# Fitting a nanobody to a UpxY family antiterminator

The target, a UpxY family transcription antiterminator from Bacteroidales: MDPNADKQWFAIRVTYSRELTVKAYFEASSIECFVPMRYTLKIQRGKKRRVLEPVIHNLLFVHISKTELDRIKTTMGIRLPIRYMMQTDNGKRIPIVVPDDQMRHFMAVTATYDEQLLYLDPAEINFQQGDLVRITQGIFTGVVGRFLRIKGGRSRRVVVSVQGVMAVATAALPASFVEKIE

The starting nanobody: QVQLVESGGGLVQAGGSLRLSCAASGNISSNYIVGWYRQTPGSQRELVATIANGELFYAGNTNYVDSVKGRFTISGDNAKNTVYLQMSSLKPEDTAVYYCNLLQDDPKREILTSYWGQGTQVTVSS

Computed backbone of the complex, before any changes:
């Protein structure tokens, strides 16, 4: 047992499209984790079928201390093919850590499985364009994010990102469904 | 090579009990985790309980999610290659398809491999 319970959300690359297997391992070890999932339409044997699958393969978020995750990586080795996603901070490469509030709002939006959700590359979004808002009506009530237009769209959406890893936009929402946060 | 078959589901009144079984056939590793998961339409499968064997696994021998602690018990019978989920004090929110998952070493590659059963329906009437 790790005496330091200072858990953080890490973004993890998983080799060989094993993110759901890795999720099962963490869950069985009582470690909180998340794989963003969505329904997609697939044609199997000539018929359309809705399939729930990862939004981005080889990606998993895990809520754990760095010390404990490093111990797991060492102990499991190639059996659990994971590595930290890294970012550059002042010339140093450090693991990406997602702030708890970003992760909470991201999970709340993705867990609706709303077919109108858009999954976006954060690098393509001008977050300064939109106000910081709270959604007050509908299935996304309580979610906080940036209220802005996505390139090519006419209506504004609330966009939530997870520390440069990925972003999700709600369905288009009228301004009456949001309140600005000062 | 591994197959899992769940059984024991059915309709039960709130407050009642059911015992689910997960029978495994094929080559079972000395290092494994068996988990019971459940799923309602439109949601991801969620973990319910696990039982582990072998020194490679972090969480010890058994684990439960908070919503079922004190009500569900996971156990194994190695002689029958079977894992059980004893469910007591059942609630309508326990209604779901229950799936058995086996996570073990791939005998050829030393990478963890996951196997799933077909699922068994549990319905708890109020």

The site on the target includes a helix bearing T21, A24, Y25 and A28, a second helical stretch bearing E68 and M76, and loops bearing R18 and R79. The nanobody meets it with all three CDR loops and some framework residues. Numbering is sequential along each chain and follows no antibody scheme. All structures and outcomes here are computed and would need experiments to confirm them.

## CDR3 between target Y25 and R79

Explain what L112N does to the binding of the nanobody.

Prediction: It greatly impairs binding relative to the starting design. Binder L112 rests against target Y25, M76 and R79 and makes backbone hydrogen bonds with R18 and R79. The asparagine variant has no reliable modelled pose, so its contacts are unknown. A polar amide is probably a poor match for the aromatic ring and methionine around this position.

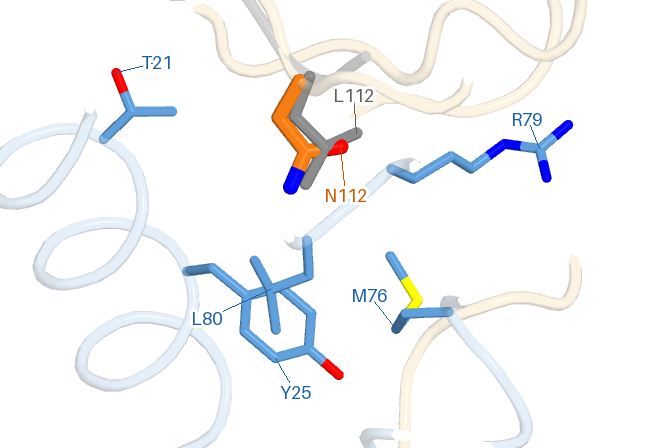
L112N is laid onto the earlier pose near target Y25, M76 and R79, with the old side chain gray, the new one orange and target residues blue. Here and below, any dashes link polar atoms that lie close in one sampled model; only those that persist from model to model count as bonds in the text.

Predict the outcome of L112G on complex formation with the target.

Prediction: Complex formation is strongly disfavoured, and the starting design stays in place. Glycine removes the side chain that meets target Y25, M76 and R79, and no dependable pose emerges. Although glycine can still form backbone hydrogen bonds, these apparently need the support of leucine's packing.

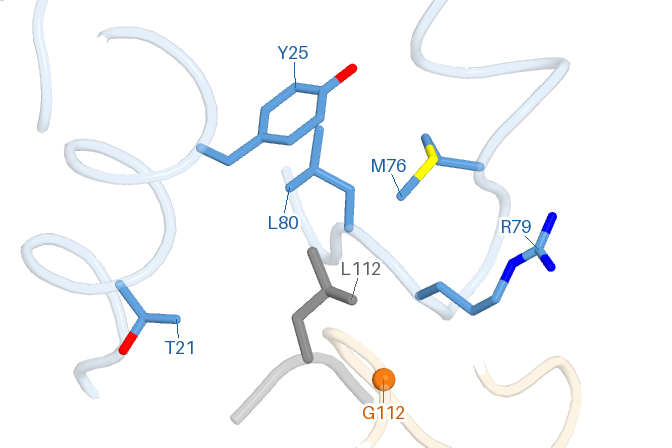
L112G is shown with target T21, Y25, M76, R79 and L80.

## CDR2 at target A28 and R79

Does T50S improve binding, or is it a liability?

Prediction: It improves binding, and T50S becomes part of the best design so far. Binder T50 only packs against target A28, whereas serine keeps that contact and adds a hydrogen bond to the A28 backbone. Shedding threonine's methyl group may let the hydroxyl turn toward the main chain. Binder Y58 also gains contact with target R71.

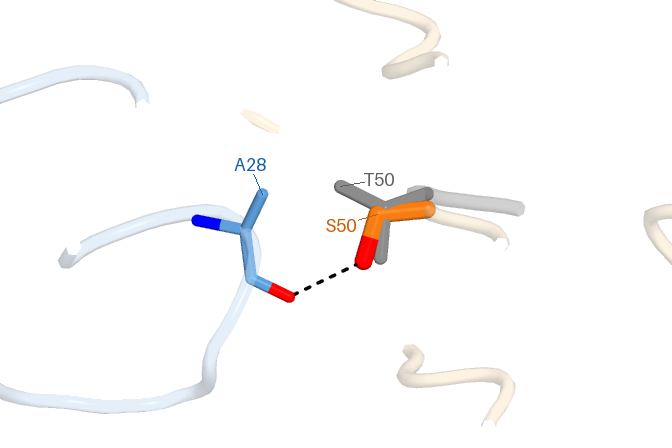
T50S is shown beside target A28.

Explain what L56D does to binding.

Prediction: It leaves binding about unchanged and is not kept. Binder L56 lies against target M76 and R79, and aspartate trades that packing for a salt bridge with R79. Binder T113 gains a hydrogen bond to target R18, while binder Y58 and L112 lose their packing on target R71 and R79, respectively. The gains and losses seem to cancel.

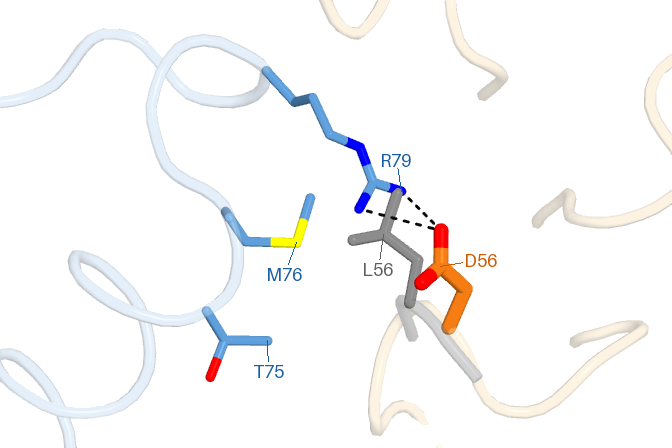
L56D is shown with target T75, M76 and R79.

## The target helix from T21 to A28

Predict the outcome of L103S on complex formation.

Prediction: Complex formation is strongly disfavoured, so leucine stays. Binder L103, in CDR3, covers target A24 and Y25, and with serine there the nanobody cannot be placed with confidence. A short polar side chain probably leaves this nonpolar face of the helix poorly covered.

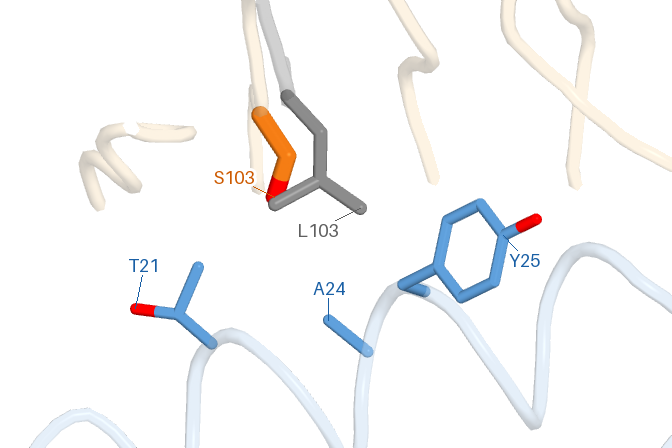
L103S is shown with target T21, A24 and Y25.

Does S114L improve binding, or is it a liability?

Prediction: It improves binding and is carried forward alongside T50S. Binder S114, in CDR3, only grazes target T21, while leucine settles against both T21 and A24. The longer side chain likely buries their methyl groups and extends the hydrophobic patch beside binder L103. The gain comes even though binder L112 loses contact with target Y25.

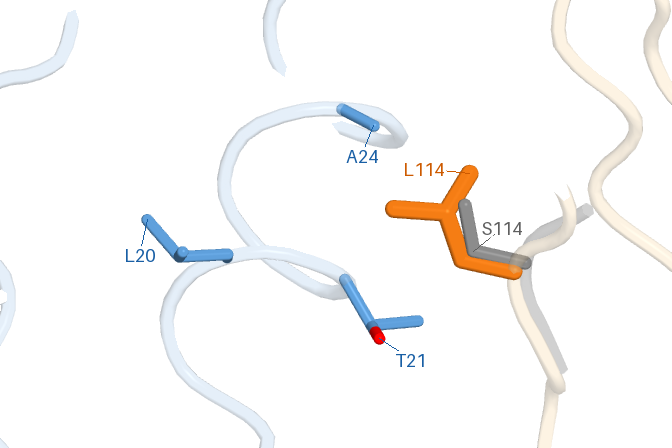
S114L is shown with target L20, T21 and A24.

Explain what S50I does to binding.

Prediction: It impairs binding, and serine is retained. Isoleucine still touches target A28 but has no hydroxyl to bond with its backbone. Binder N63 loses its own hydrogen bond to that backbone, and binder I33 and L103 lose contact with target Y25 and A24, respectively. New packing of binder D105 on target R79 and binder E110 on target I78 does not compensate. Serine outperforms both threonine and isoleucine, which suggests that branched bulk here disturbs the fit against the helix.

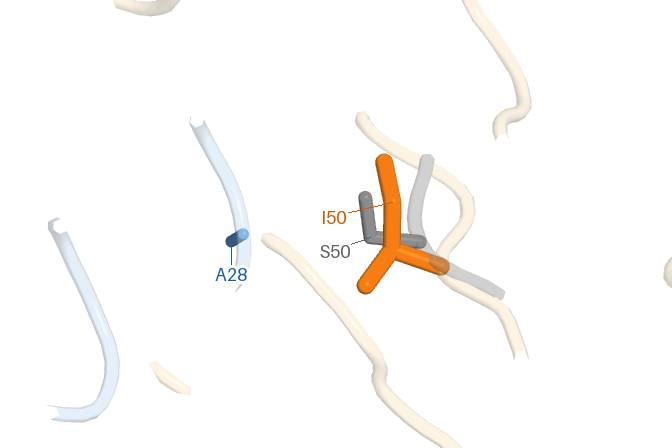
S50I is shown beside target A28.

Predict the outcome of I33E on complex formation.

Prediction: Complex formation is strongly disfavoured, and the mutation is dropped. Binder I33, in CDR1, leans on target Y25, whereas the glutamate variant yields no trustworthy pose. The likely cost is a charge drawn out of water and set against an aromatic ring, in place of a hydrophobic contact.

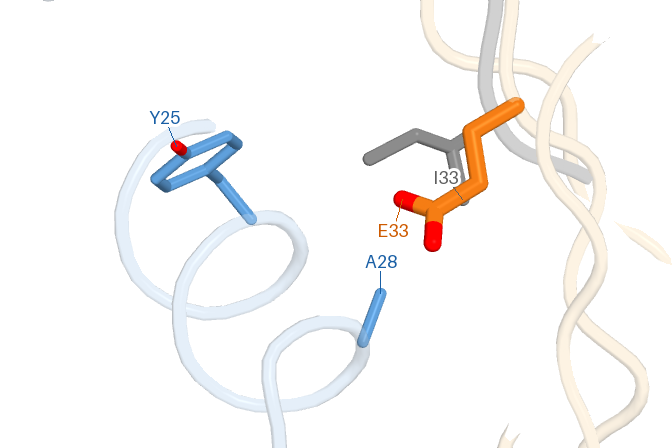
I33E is laid onto the earlier pose near target Y25 and A28.

Does L103Y improve binding, or is it a liability?

Prediction: It is a severe liability and is not kept. Leucine fits against target A24 and Y25, but with tyrosine the complex has no well-defined arrangement. The ring may be too bulky, or its hydroxyl may be costly to bury. This design alone cannot separate the two explanations.

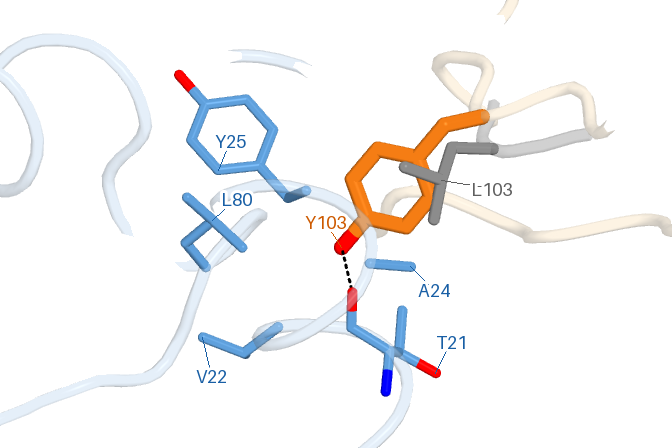
L103Y is shown with target T21, V22, A24, Y25 and L80.

## Target R79 and the neighbouring helix face

Explain what L56E does to binding.

Prediction: Binding is essentially unchanged, so L56 stays. Like aspartate, glutamate exchanges packing on target M76 and R79 for a salt bridge with R79. Arginine offers both a hydrocarbon stem and a charged tip, and binder position 56 appears to do about equally well with either kind of contact.

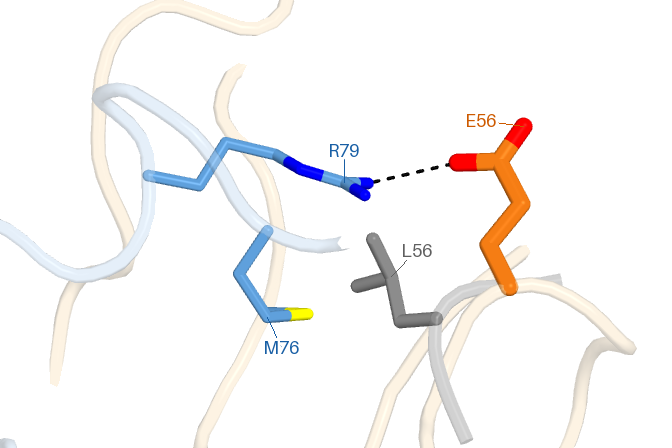
L56E is shown with target M76 and R79.

Predict the outcome of L103F on complex formation.

Prediction: Complex formation is strongly disfavoured, and leucine again stays. Phenylalanine still meets target A24 and Y25, but binder L112 loses its backbone-to-backbone hydrogen bond with target R79, and binder Y58 comes away from target E68 and I72. Binder F57, D105 and E110 gain packing on target M76, R79 and I78, respectively, without rescuing the design. Since phenylalanine has no hydroxyl, ring size or shape is the simpler explanation for both aromatic results. Together with L103S, this points to a need for a medium-sized aliphatic side chain.

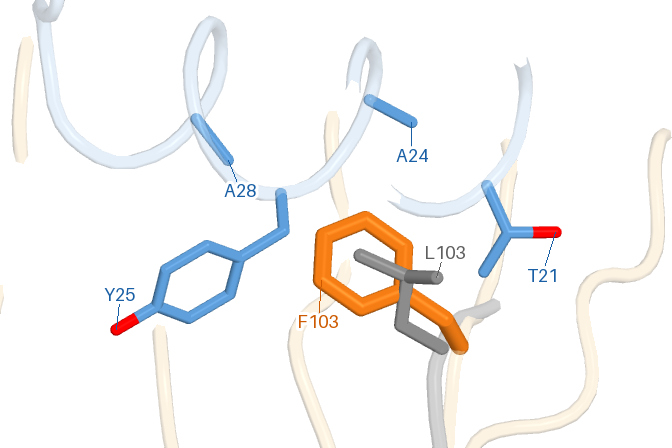
L103F is shown with target T21, A24, Y25 and A28.

Does D105P improve binding, or is it a liability?

Prediction: It improves binding, making T50S+D105P+S114L the best design so far. Binder D105, in CDR3, forms a salt bridge with target R79. Proline packs against that arginine instead, and binder E110 takes over the salt bridge. Binder L112 also regains target Y25, and binder Q44 switches its hydrogen bond from target Y113 to Y39. Proline's restricted backbone may hold CDR3 in a shape that gives R79 both packing and a charge partner.

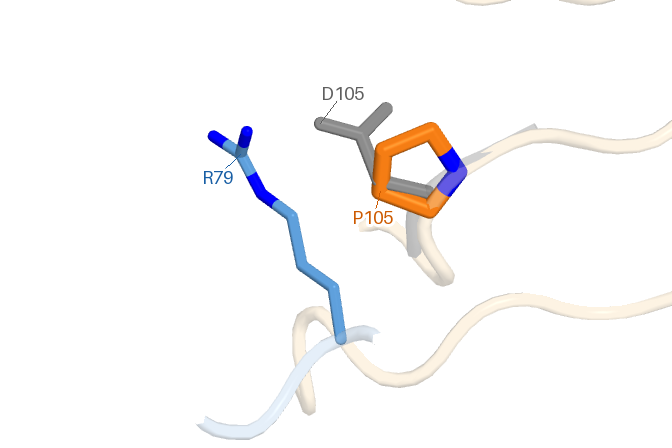
D105P is shown beside target R79.

Explain what L112T does to binding.

Prediction: It greatly impairs binding and is discarded. Leucine spans target Y25, M76 and R79, while the threonine variant finds no convincing pose. Threonine is shorter, partly polar and branched next to the backbone, so it probably cannot fill the same space.

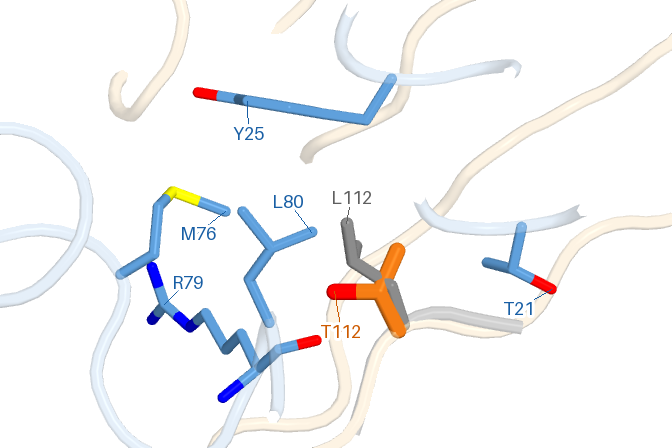
L112T is laid onto the earlier pose near target Y25, M76 and R79.

Predict the outcome of L112W on complex formation.

Prediction: Complex formation is strongly disfavoured, so L112 is retained. Tryptophan preserves the packing on target M76 and R79 and the backbone bond with R79, but loses the contact with Y25 and the hydrogen bond to R18. Binder Q44 also shifts from target Y39 back to Y113. Hydrophobicity alone seems insufficient, as the position appears to need leucine's size and shape too.

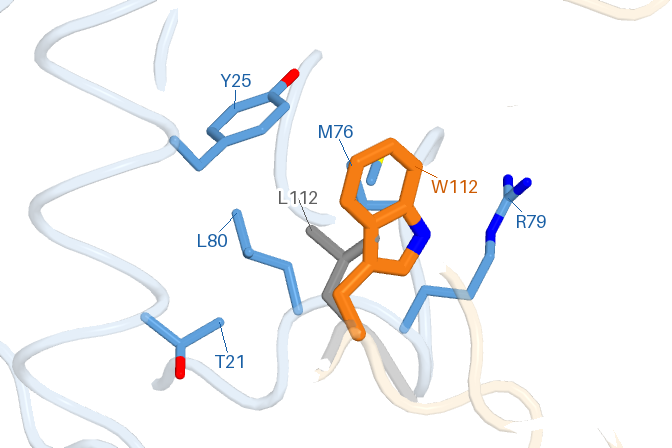
L112W is shown with target T21, Y25, M76, R79 and L80.

Does P105F improve binding, or is it a liability?

Prediction: It is a liability, and proline stays. Phenylalanine also lies against target R79, but binder I33 loses target Y25, binder Y58 loses target S29, and binder Q44 bonds to target Y113 in place of Y39. Because both residues touch R79, proline's advantage plausibly comes from its compactness or its effect on loop shape.

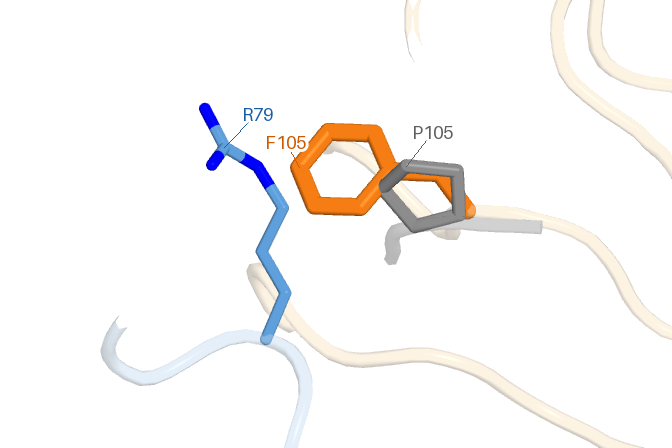
P105F is shown beside target R79.

## CDR2 near target I31 and E68

Explain what Y58M does to binding.

Prediction: It leaves binding about the same and is not adopted. Binder Y58 touches target S29, I31, E68 and I72, whereas methionine makes no lasting contact with the target. Binder Q44 again exchanges target Y39 for Y113. The contacts do not explain why losing the tyrosine costs so little.

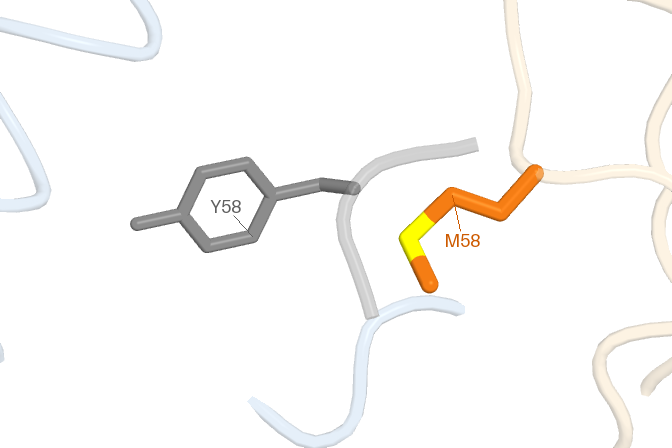
Y58M is shown with the old binder laid onto the new pose and no target residue close enough to draw.

## The whole interface

The best design overall is T50S+D105P+S114L. It is predicted to bind far better than the starting nanobody, and its interface is modelled with confidence.

Its sequence: QVQLVESGGGLVQAGGSLRLSCAASGNISSNYIVGWYRQTPGSQRELVASIANGELFYAGNTNYVDSVKGRFTISGDNAKNTVYLQMSSLKPEDTAVYYCNLLQPDPKREILTLYWGQGTQVTVSS

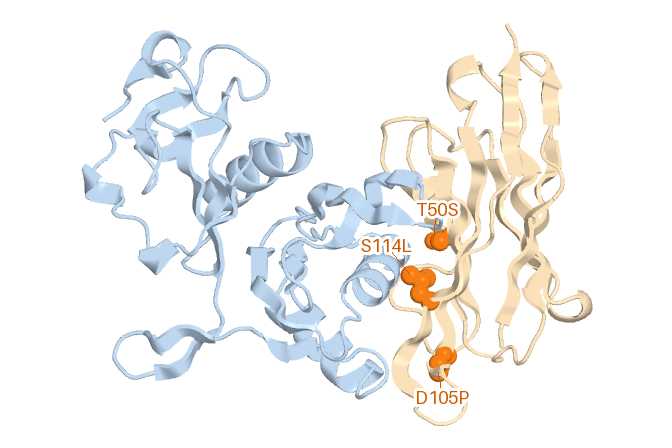
The final complex is shown with the target pale blue, the binder pale orange and the side chains of T50S+D105P+S114L as orange spheres.

The predictions favour a closely fitted aliphatic surface over the target's helix. Binder L103 covers target A24 and Y25, binder I33 meets Y25 and A28, and binder L114 extends the patch to T21. Binder L112 sits among target Y25, M76 and R79, with backbone hydrogen bonds to R18 and R79.

Around this core, they favour a small hydroxyl side chain at binder position 50 to reach the backbone of target A28, and proline at 105 against target R79, with binder E110 supplying the opposite charge. Binder positions 56 and 58 look more forgiving: acidic residues at 56 and methionine at 58 make little predicted difference.

The changes the predictions warn against are smaller or polar residues and aromatic rings at binder positions 103 and 112, a negative charge at 33, branched bulk at 50, and phenylalanine in place of proline at 105.